# Nanobody substitutions against a DUF2188 domain-containing protein

The target was the DUF2188 domain-containing protein from Azospirillum sp. TSO22-1.

Target sequence: MRPVGLPGGDKDGSLRTELAFFVVERSGGWLVRADGFVYGPYASFILALHGAVHEAQAAGDCGFASLVLVQSSGGQPYEAAWTYGRDPYPFADAP

Starting nanobody, numbered sequentially along the chain: DVQLQASGGGSVQAGGSLRLSCVASQNISEDSIVGWYRQVPGSQRERVALIISGSTYYAGSVEGRFTISRDNAKNSIYLQMNNLKPEDSAVYYCRAIQGGIYWGQGTQVTVSS

Co-folded model of the target and the binder:
């Protein structure tokens, strides 16, 4: 327990819990999955992506190290499309 | 799958200009997210510019000098680079987010002092 204002406090307790929001395709629609929760279905990839970013921003504002992961053609199956505190928000309105 | 082909790199003196092009193999939707990234050997790929729903975003180091644009009729993404500096030397990659993340293979930009 560290009171507010004490100098030289240990920073280990300031680490943020990571929370990943996955944009996934299911049965011709799109879902967002995070920590056992499911959002959607969404009619399109872009709608799901904007939905995921909205939820990830809210989680980040609550203290999580949140990010949005999507399929990638690169060397990994998923890649971050958006990371809290590093990428723009608002992510623009969904069409 | 979308395939991206980047071109337009080359060697130029400091203060010069280059225009990069990136052509997609199939239609890129109006609401896709497109951008340019760059990488020097030994470093992580860094964001240079993005278009998200018609809004543009730039890294601070290039703002005012670089302009991203897109021409959806030509399935193309562009980066106009003006007043180039030696620190802009890198491999430049285009990226599109449309049902997934897709990367171009990169084009080398070399700026000599």
């Amino acid at each position: 327990m560290r009171p507010v204002g004490l100098p030289g406090g240990d920073k280990d307790g300031s680490l943020r819990t990571e929370l990943a929001f996955f944009v996934v395709e299911r049965s011709g629609g799109w879902l967002v999955r995070a920590d056992g929760f499911v959002y959607g279905p969404y009619a399109s990839f872009i709608l799901a992506l904007h939905g995921a970013v909205h939820e990830a921003q809210a989680a980040g504002d609550c203290g999580f190290a949140s990010l949005v992961l999507v399929q990638s053609s690169g060397g990994q199956p998923y890649e971050a499309a958006w990371t809290y505190g590093r990428d723009p928000y608002p992510f623009a309105d969904a069409p | 799958d979308v395939q991206l082909q980047a071109s337009g790199g080359g060697s130029v003196q400091a203060g010069g200009s280059l225009r990069l092009s990136c052509v997609a193999s199939q239609n890129i939707s109006e609401d896709s997210i497109v951008g340019w990234y760059r990488q020097v050997p030994g470093s992580q790929r860094e964001r240079v510019a993005l278009i998200i729903s018609g809004s543009t975003y730039y890294a601070g180091s290039v703002e005012g000098r670089f302009t991203i644009s897109r021409d959806n009729a030509k399935n193309s993404i562009y980066l106009q680079m003006n007043n180039l500096k030696p620190e802009d030397s890198a491999v430049y990659y285009c990226r599109a987010i449309q049902g997934g993340i897709y990367w171009g293979q990169g084009t080398q930009v070399t700026v000599s002092s």

All structures and effects described here were computed predictions, not measurements.

## 1. I97->R

I97, in the binder's CDR3, rested against target F45 and A81. The predicted outcome of I97->R was a large loss of engagement. No reliable pose emerged, probably because a charged side chain suited this nonpolar patch poorly, and the starting sequence remained the working design.

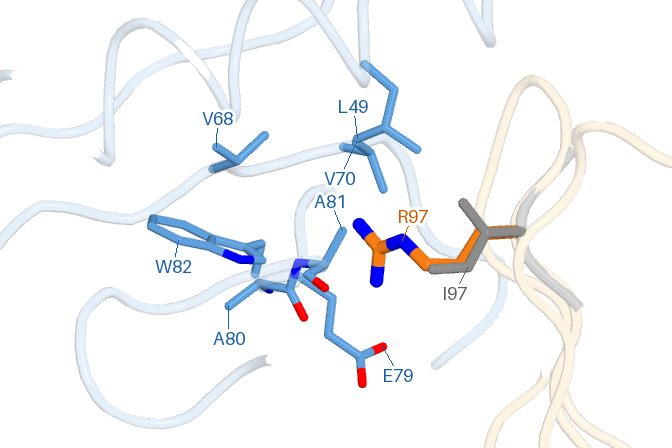
I97->R overlaid on the earlier pose near target V70 and A81, with the old side chain gray, the new one orange and target residues blue. The close-ups each come from a single predicted structure, whose polar contacts are dashed; a bond that most other predictions lack is treated as absent in the text.

## 2. S32->I and S53->N

S32 in CDR1 grazed target I46, and S53 in CDR2 grazed target H50 and A92. Incorporating S32->I and S53->N was predicted to reduce affinity. N53 hydrogen-bonded to the backbone of target D93, while I32 found no stable partner. Neither substitution could be blamed individually.

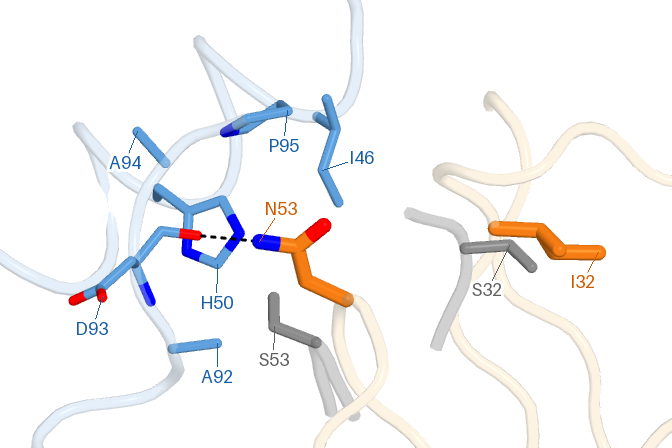
S32->I and S53->N near target I46, H50 and D93.

## 3. I97->F and Q98->P

In CDR3, I97 lay against target F45 and A81, and Q98 brushed F45. What I97->F and Q98->P did, basically, was sharply reduce modelled binding. The nanobody could not be placed with confidence. The ring may have been too bulky, or proline may have distorted the loop.

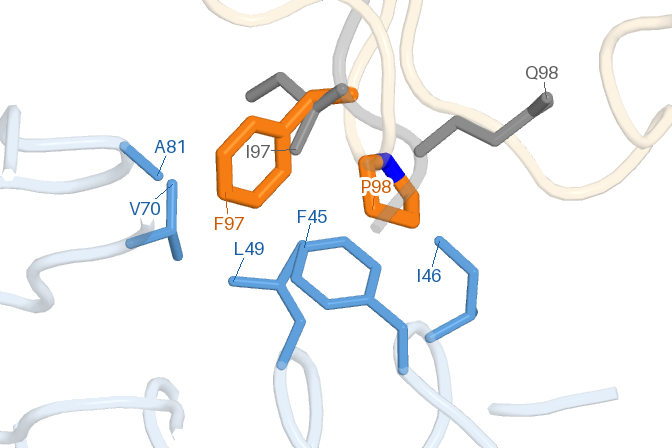
I97->F and Q98->P overlaid on the earlier pose near target F45 and A81.

## 4. I33->Q and G99->Y

I33 in CDR1 contacted target F91, while G99 in CDR3 skimmed target W30, F45 and Q71. With I33->Q and G99->Y, binding was expected to be severely compromised. The pose was uncertain, and either added polarity at 33 or bulk at 99 could have been responsible.

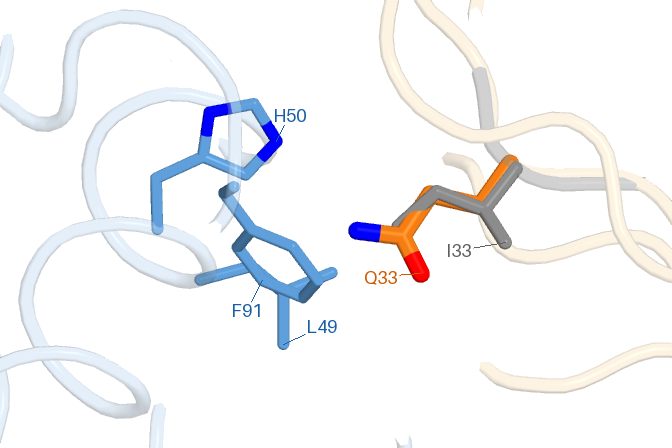
I33->Q near target L49, H50 and F91.

## 5. G99->P

Lacking a side chain, binder G99 only just reached target W30, F45 and Q71. In the presence of G99->P, predicted binding appeared greatly diminished. Proline did settle against W30 and F45, so the contacts did not explain the loss. Its ring may have forbidden a backbone conformation that CDR3 needed.

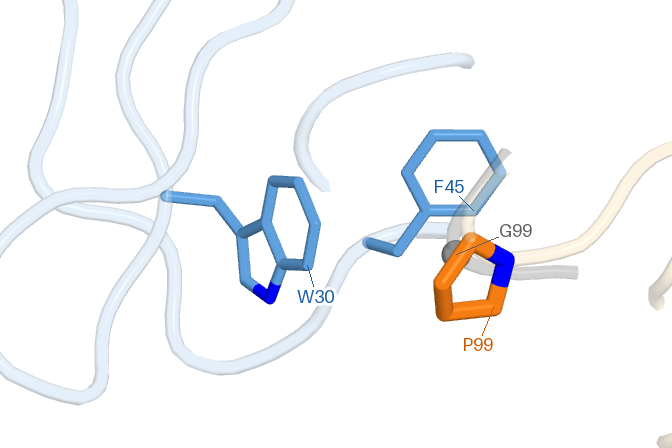
G99->P beside target W30 and F45.

## 6. G99->L

The same glycine, at the edge of target W30, F45 and Q71, became leucine. The G99->L variant was predicted to bind less avidly than the working design. Leucine also met W30 and F45, at a smaller cost than proline. Together, these variants suggested that glycine's flexibility or small size mattered more than extra packing.

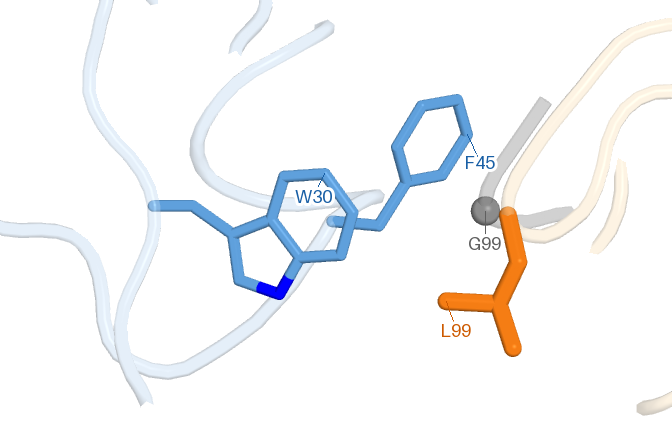
G99->L beside target W30 and F45.

## 7. D31->W and I52->Y

D31 in CDR1 leaned on target I46, and I52 in CDR2 on target F91. The computed outcome of D31->W with I52->Y was a loss of engagement. W31 scarcely reached I46, Y52 met target H50 and P90 instead of F91, and binder I33 gained target L49. The new contacts may not have repaid those given up.

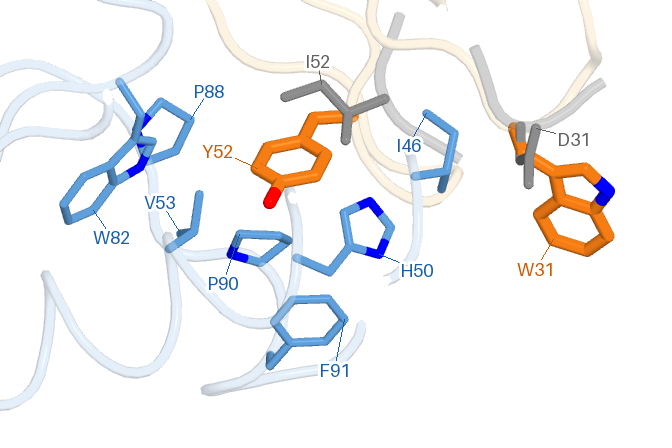
D31->W and I52->Y near target I46, H50, P90 and F91.

## 8. D31->A and I101->T

Binder D31 touched target I46. I101 in CDR3 nestled against target V70, E79 and A81, with backbone hydrogen bonds to Q71 and S73. Incorporating D31->A and I101->T was predicted to reduce affinity steeply. No dependable pose remained. The smaller, polar threonine may have undermined the CDR3 anchor, although its effect was not isolated.

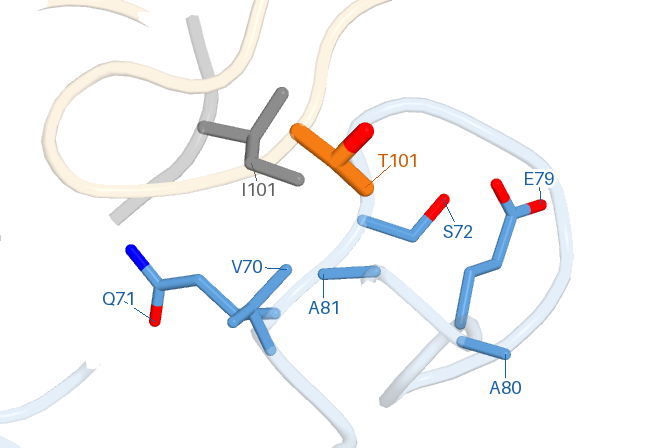
I101->T near target V70, E79 and A81.

## 9. S32->R and I33->L

In CDR1, S32 lightly touched target I46, and I33 sat against target F91. What S32->R and I33->L did was cut predicted binding drastically. Without a trustworthy pose, the contacts could not show whether the new charge or the altered branching was to blame.

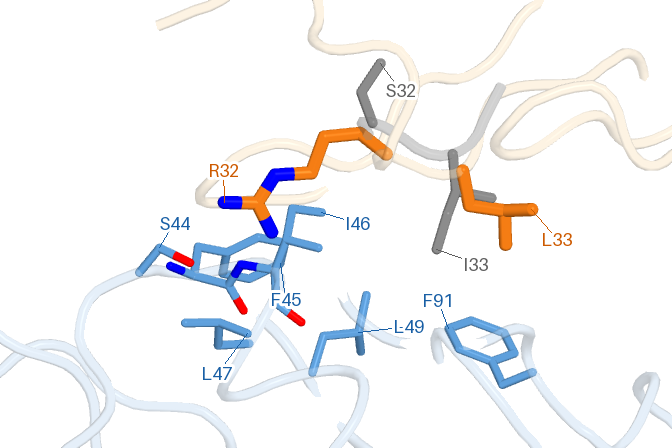
S32->R and I33->L overlaid on the earlier pose near target I46 and F91.

## 10. I101->R and Y102->E

Binder I101 covered target V70, E79 and A81 and hydrogen-bonded to Q71 and S73, while its CDR3 neighbor Y102 rested on S73. With I101->R and Y102->E, binding was expected to be badly compromised. The complex had no convincing arrangement, plausibly because two charged side chains had replaced two packing ones.

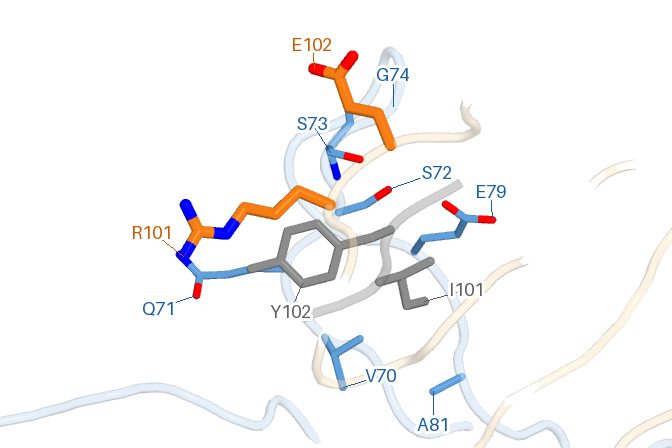
I101->R and Y102->E overlaid on the earlier pose near target V70, S73 and E79.

## 11. D31->W and I97->M

Binder D31 contacted target I46, and binder I97 contacted target F45 and A81. In the presence of D31->W and I97->M, modelled binding appeared much diminished, and the pose was unreliable. Methionine kept position 97 nonpolar, hinting that isoleucine's shape mattered too, but the tryptophan confounded that reading.

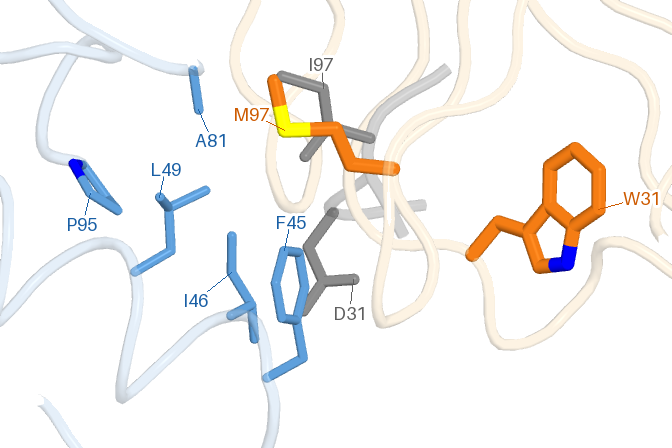
D31->W and I97->M near target F45, I46 and A81.

## 12. I52->M and S53->Y

In CDR2, I52 lay against target F91, while S53 hardly reached target H50 and A92. The variant with I52->M and S53->Y was predicted to bind more avidly than the working design, and both substitutions were carried forward.

M52 contacted target P90. Y53 spread across target I46, H50, P90 and F91 and hydrogen-bonded to the backbone of I46 and H50. Elsewhere, binder I33 gained target L49, and binder Y57 gained P90. Tyrosine plausibly bridged the target's helix and loop as serine could not, although methionine may have shared the credit.

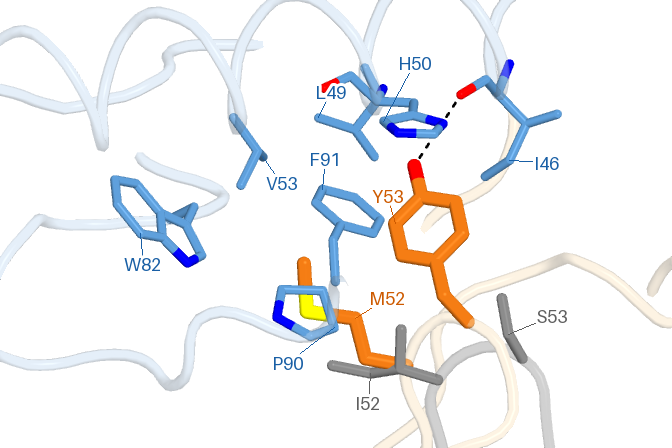
I52->M and S53->Y near target I46, H50, P90 and F91.

## 13. I33->V and Q98->D

Binder I33 now pressed against target I46 and L49, and binder Q98 still brushed target F45. The predicted outcome of I33->V with Q98->D was improved engagement, and both joined the working design.

V33 only grazed I46 and L49, and D98 stayed at the fringe of F45. However, binder Y53 gained L49, and binder I101 gained a backbone hydrogen bond to target S73. The smaller valine may have let its neighbors seat better, though the aspartate could also have contributed.

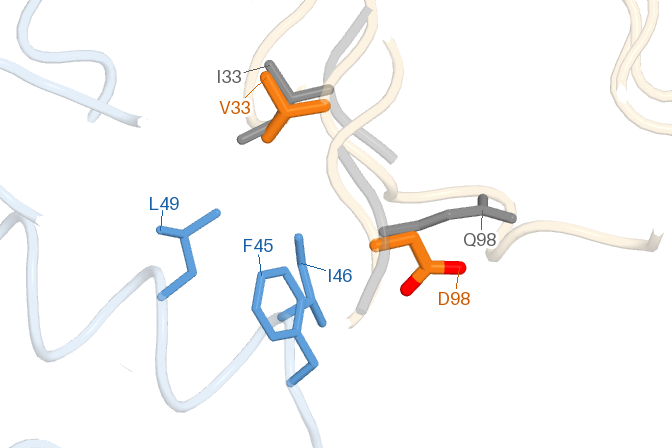
I33->V and Q98->D near target F45, I46 and L49.

## 14. G100->K

G100 in CDR3 made only glancing contact with target F45, V70 and Q71. Incorporating G100->K was predicted to boost affinity, and it was kept. Lysine lay along target Q71 and S73, the residues that binder I101 held through its backbone. No salt bridge appeared, so the gain probably came from the long side chain extending that contact.

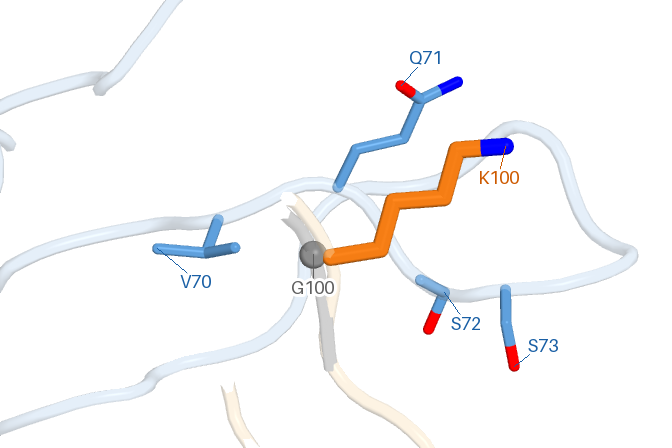
G100->K beside target Q71, S72 and S73.

## 15. I101->H

Binder I101 still sat on target V70, E79 and A81, its backbone bonded to Q71 and S73. With I101->H alone, binding was expected to be heavily compromised, and no credible pose was found. A flat, polar ring was probably a poor replacement for a branched hydrocarbon, consistent with the variants carrying threonine or arginine here.

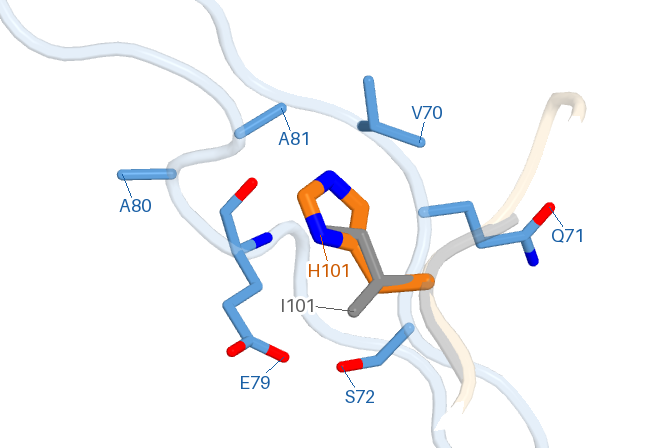
I101->H overlaid on the earlier pose near target V70, E79 and A81.

## 16. S55->R

S55 in CDR2 skimmed target P90. In the presence of S55->R, predicted binding appeared essentially unaffected, so serine stayed. Arginine hydrogen-bonded to the backbone of P90, but that bond may only have offset the cost of ordering and desolvating a long side chain.

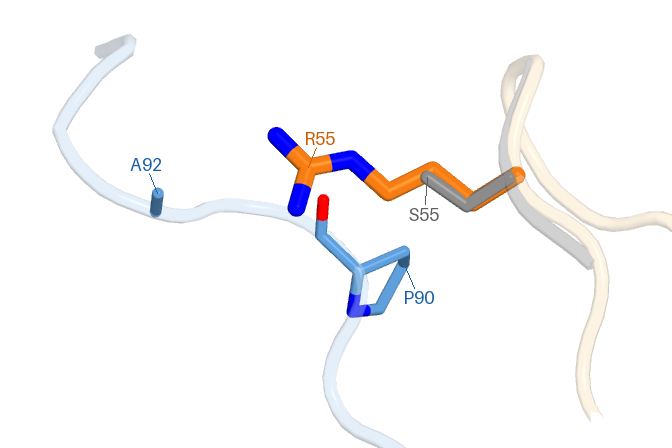
S55->R near target P90 and A92.

## 17. D31->N

D31 in CDR1 rested on target I46. The D31->N variant was predicted to bind about as well as the working design and was not adopted. The similarly sized asparagine kept the contact, suggesting that the negative charge mattered little.

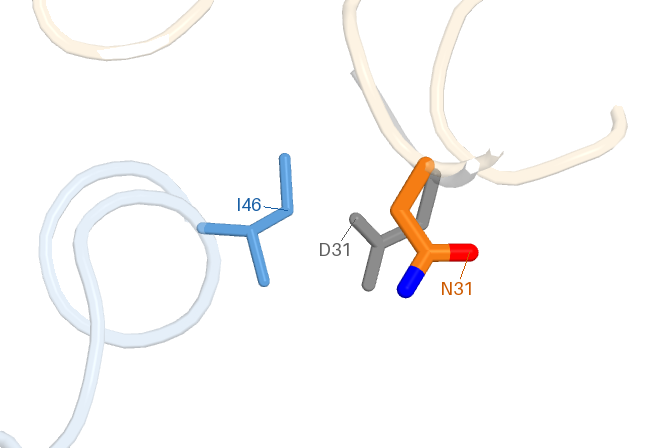
D31->N beside target I46.

## The final design and what the target favored

The best design carried I33->V, I52->M, S53->Y, Q98->D and G100->K. Its predicted binding was far better than that of the starting nanobody, and its interface was modelled with confidence.

Final sequence: DVQLQASGGGSVQAGGSLRLSCVASQNISEDSVVGWYRQVPGSQRERVALIMYGSTYYAGSVEGRFTISRDNAKNSIYLQMNNLKPEDSAVYYCRAIDGKIYWGQGTQVTVSS

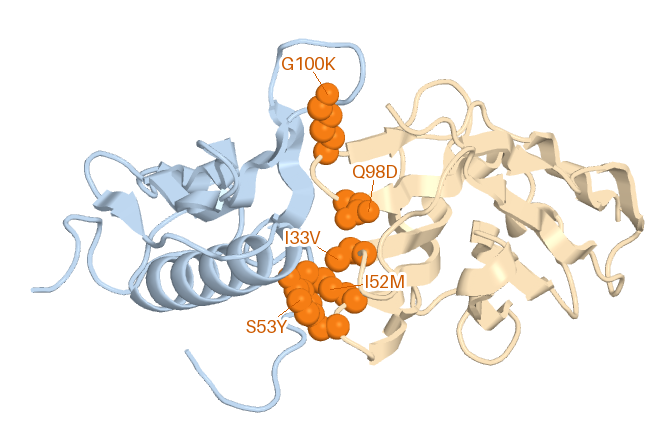
The final complex, with the target pale blue, the binder pale orange and side chains differing from the start as orange spheres.

In CDR3, the predictions favored branched, nonpolar anchors: I97 against target F45 and A81, and I101 against target V70, E79 and A81, with its backbone bonded to Q71 and S73. Between them, they favored glycine at 99 and the long side chain of lysine at 100.

In CDR2, they favored methionine at 52, against target W82 and P90, together with a tyrosine at 53 spanning the target's helix and loop. A small valine at binder position 33 was favored in combination with aspartate at 98, while 31 accepted aspartate or asparagine.

Other binder contacts persisted but were never varied. R47 formed a salt bridge with target D87 and bonded to the backbone of target R86, L50 and Y57 rested on target P88, and W103 hydrogen-bonded to target E79.

The predictions argued against charged or polar replacements for the two isoleucine anchors, and against proline or bulk at 99. An added contact or hydrogen bond was not, on its own, enough to improve predicted binding.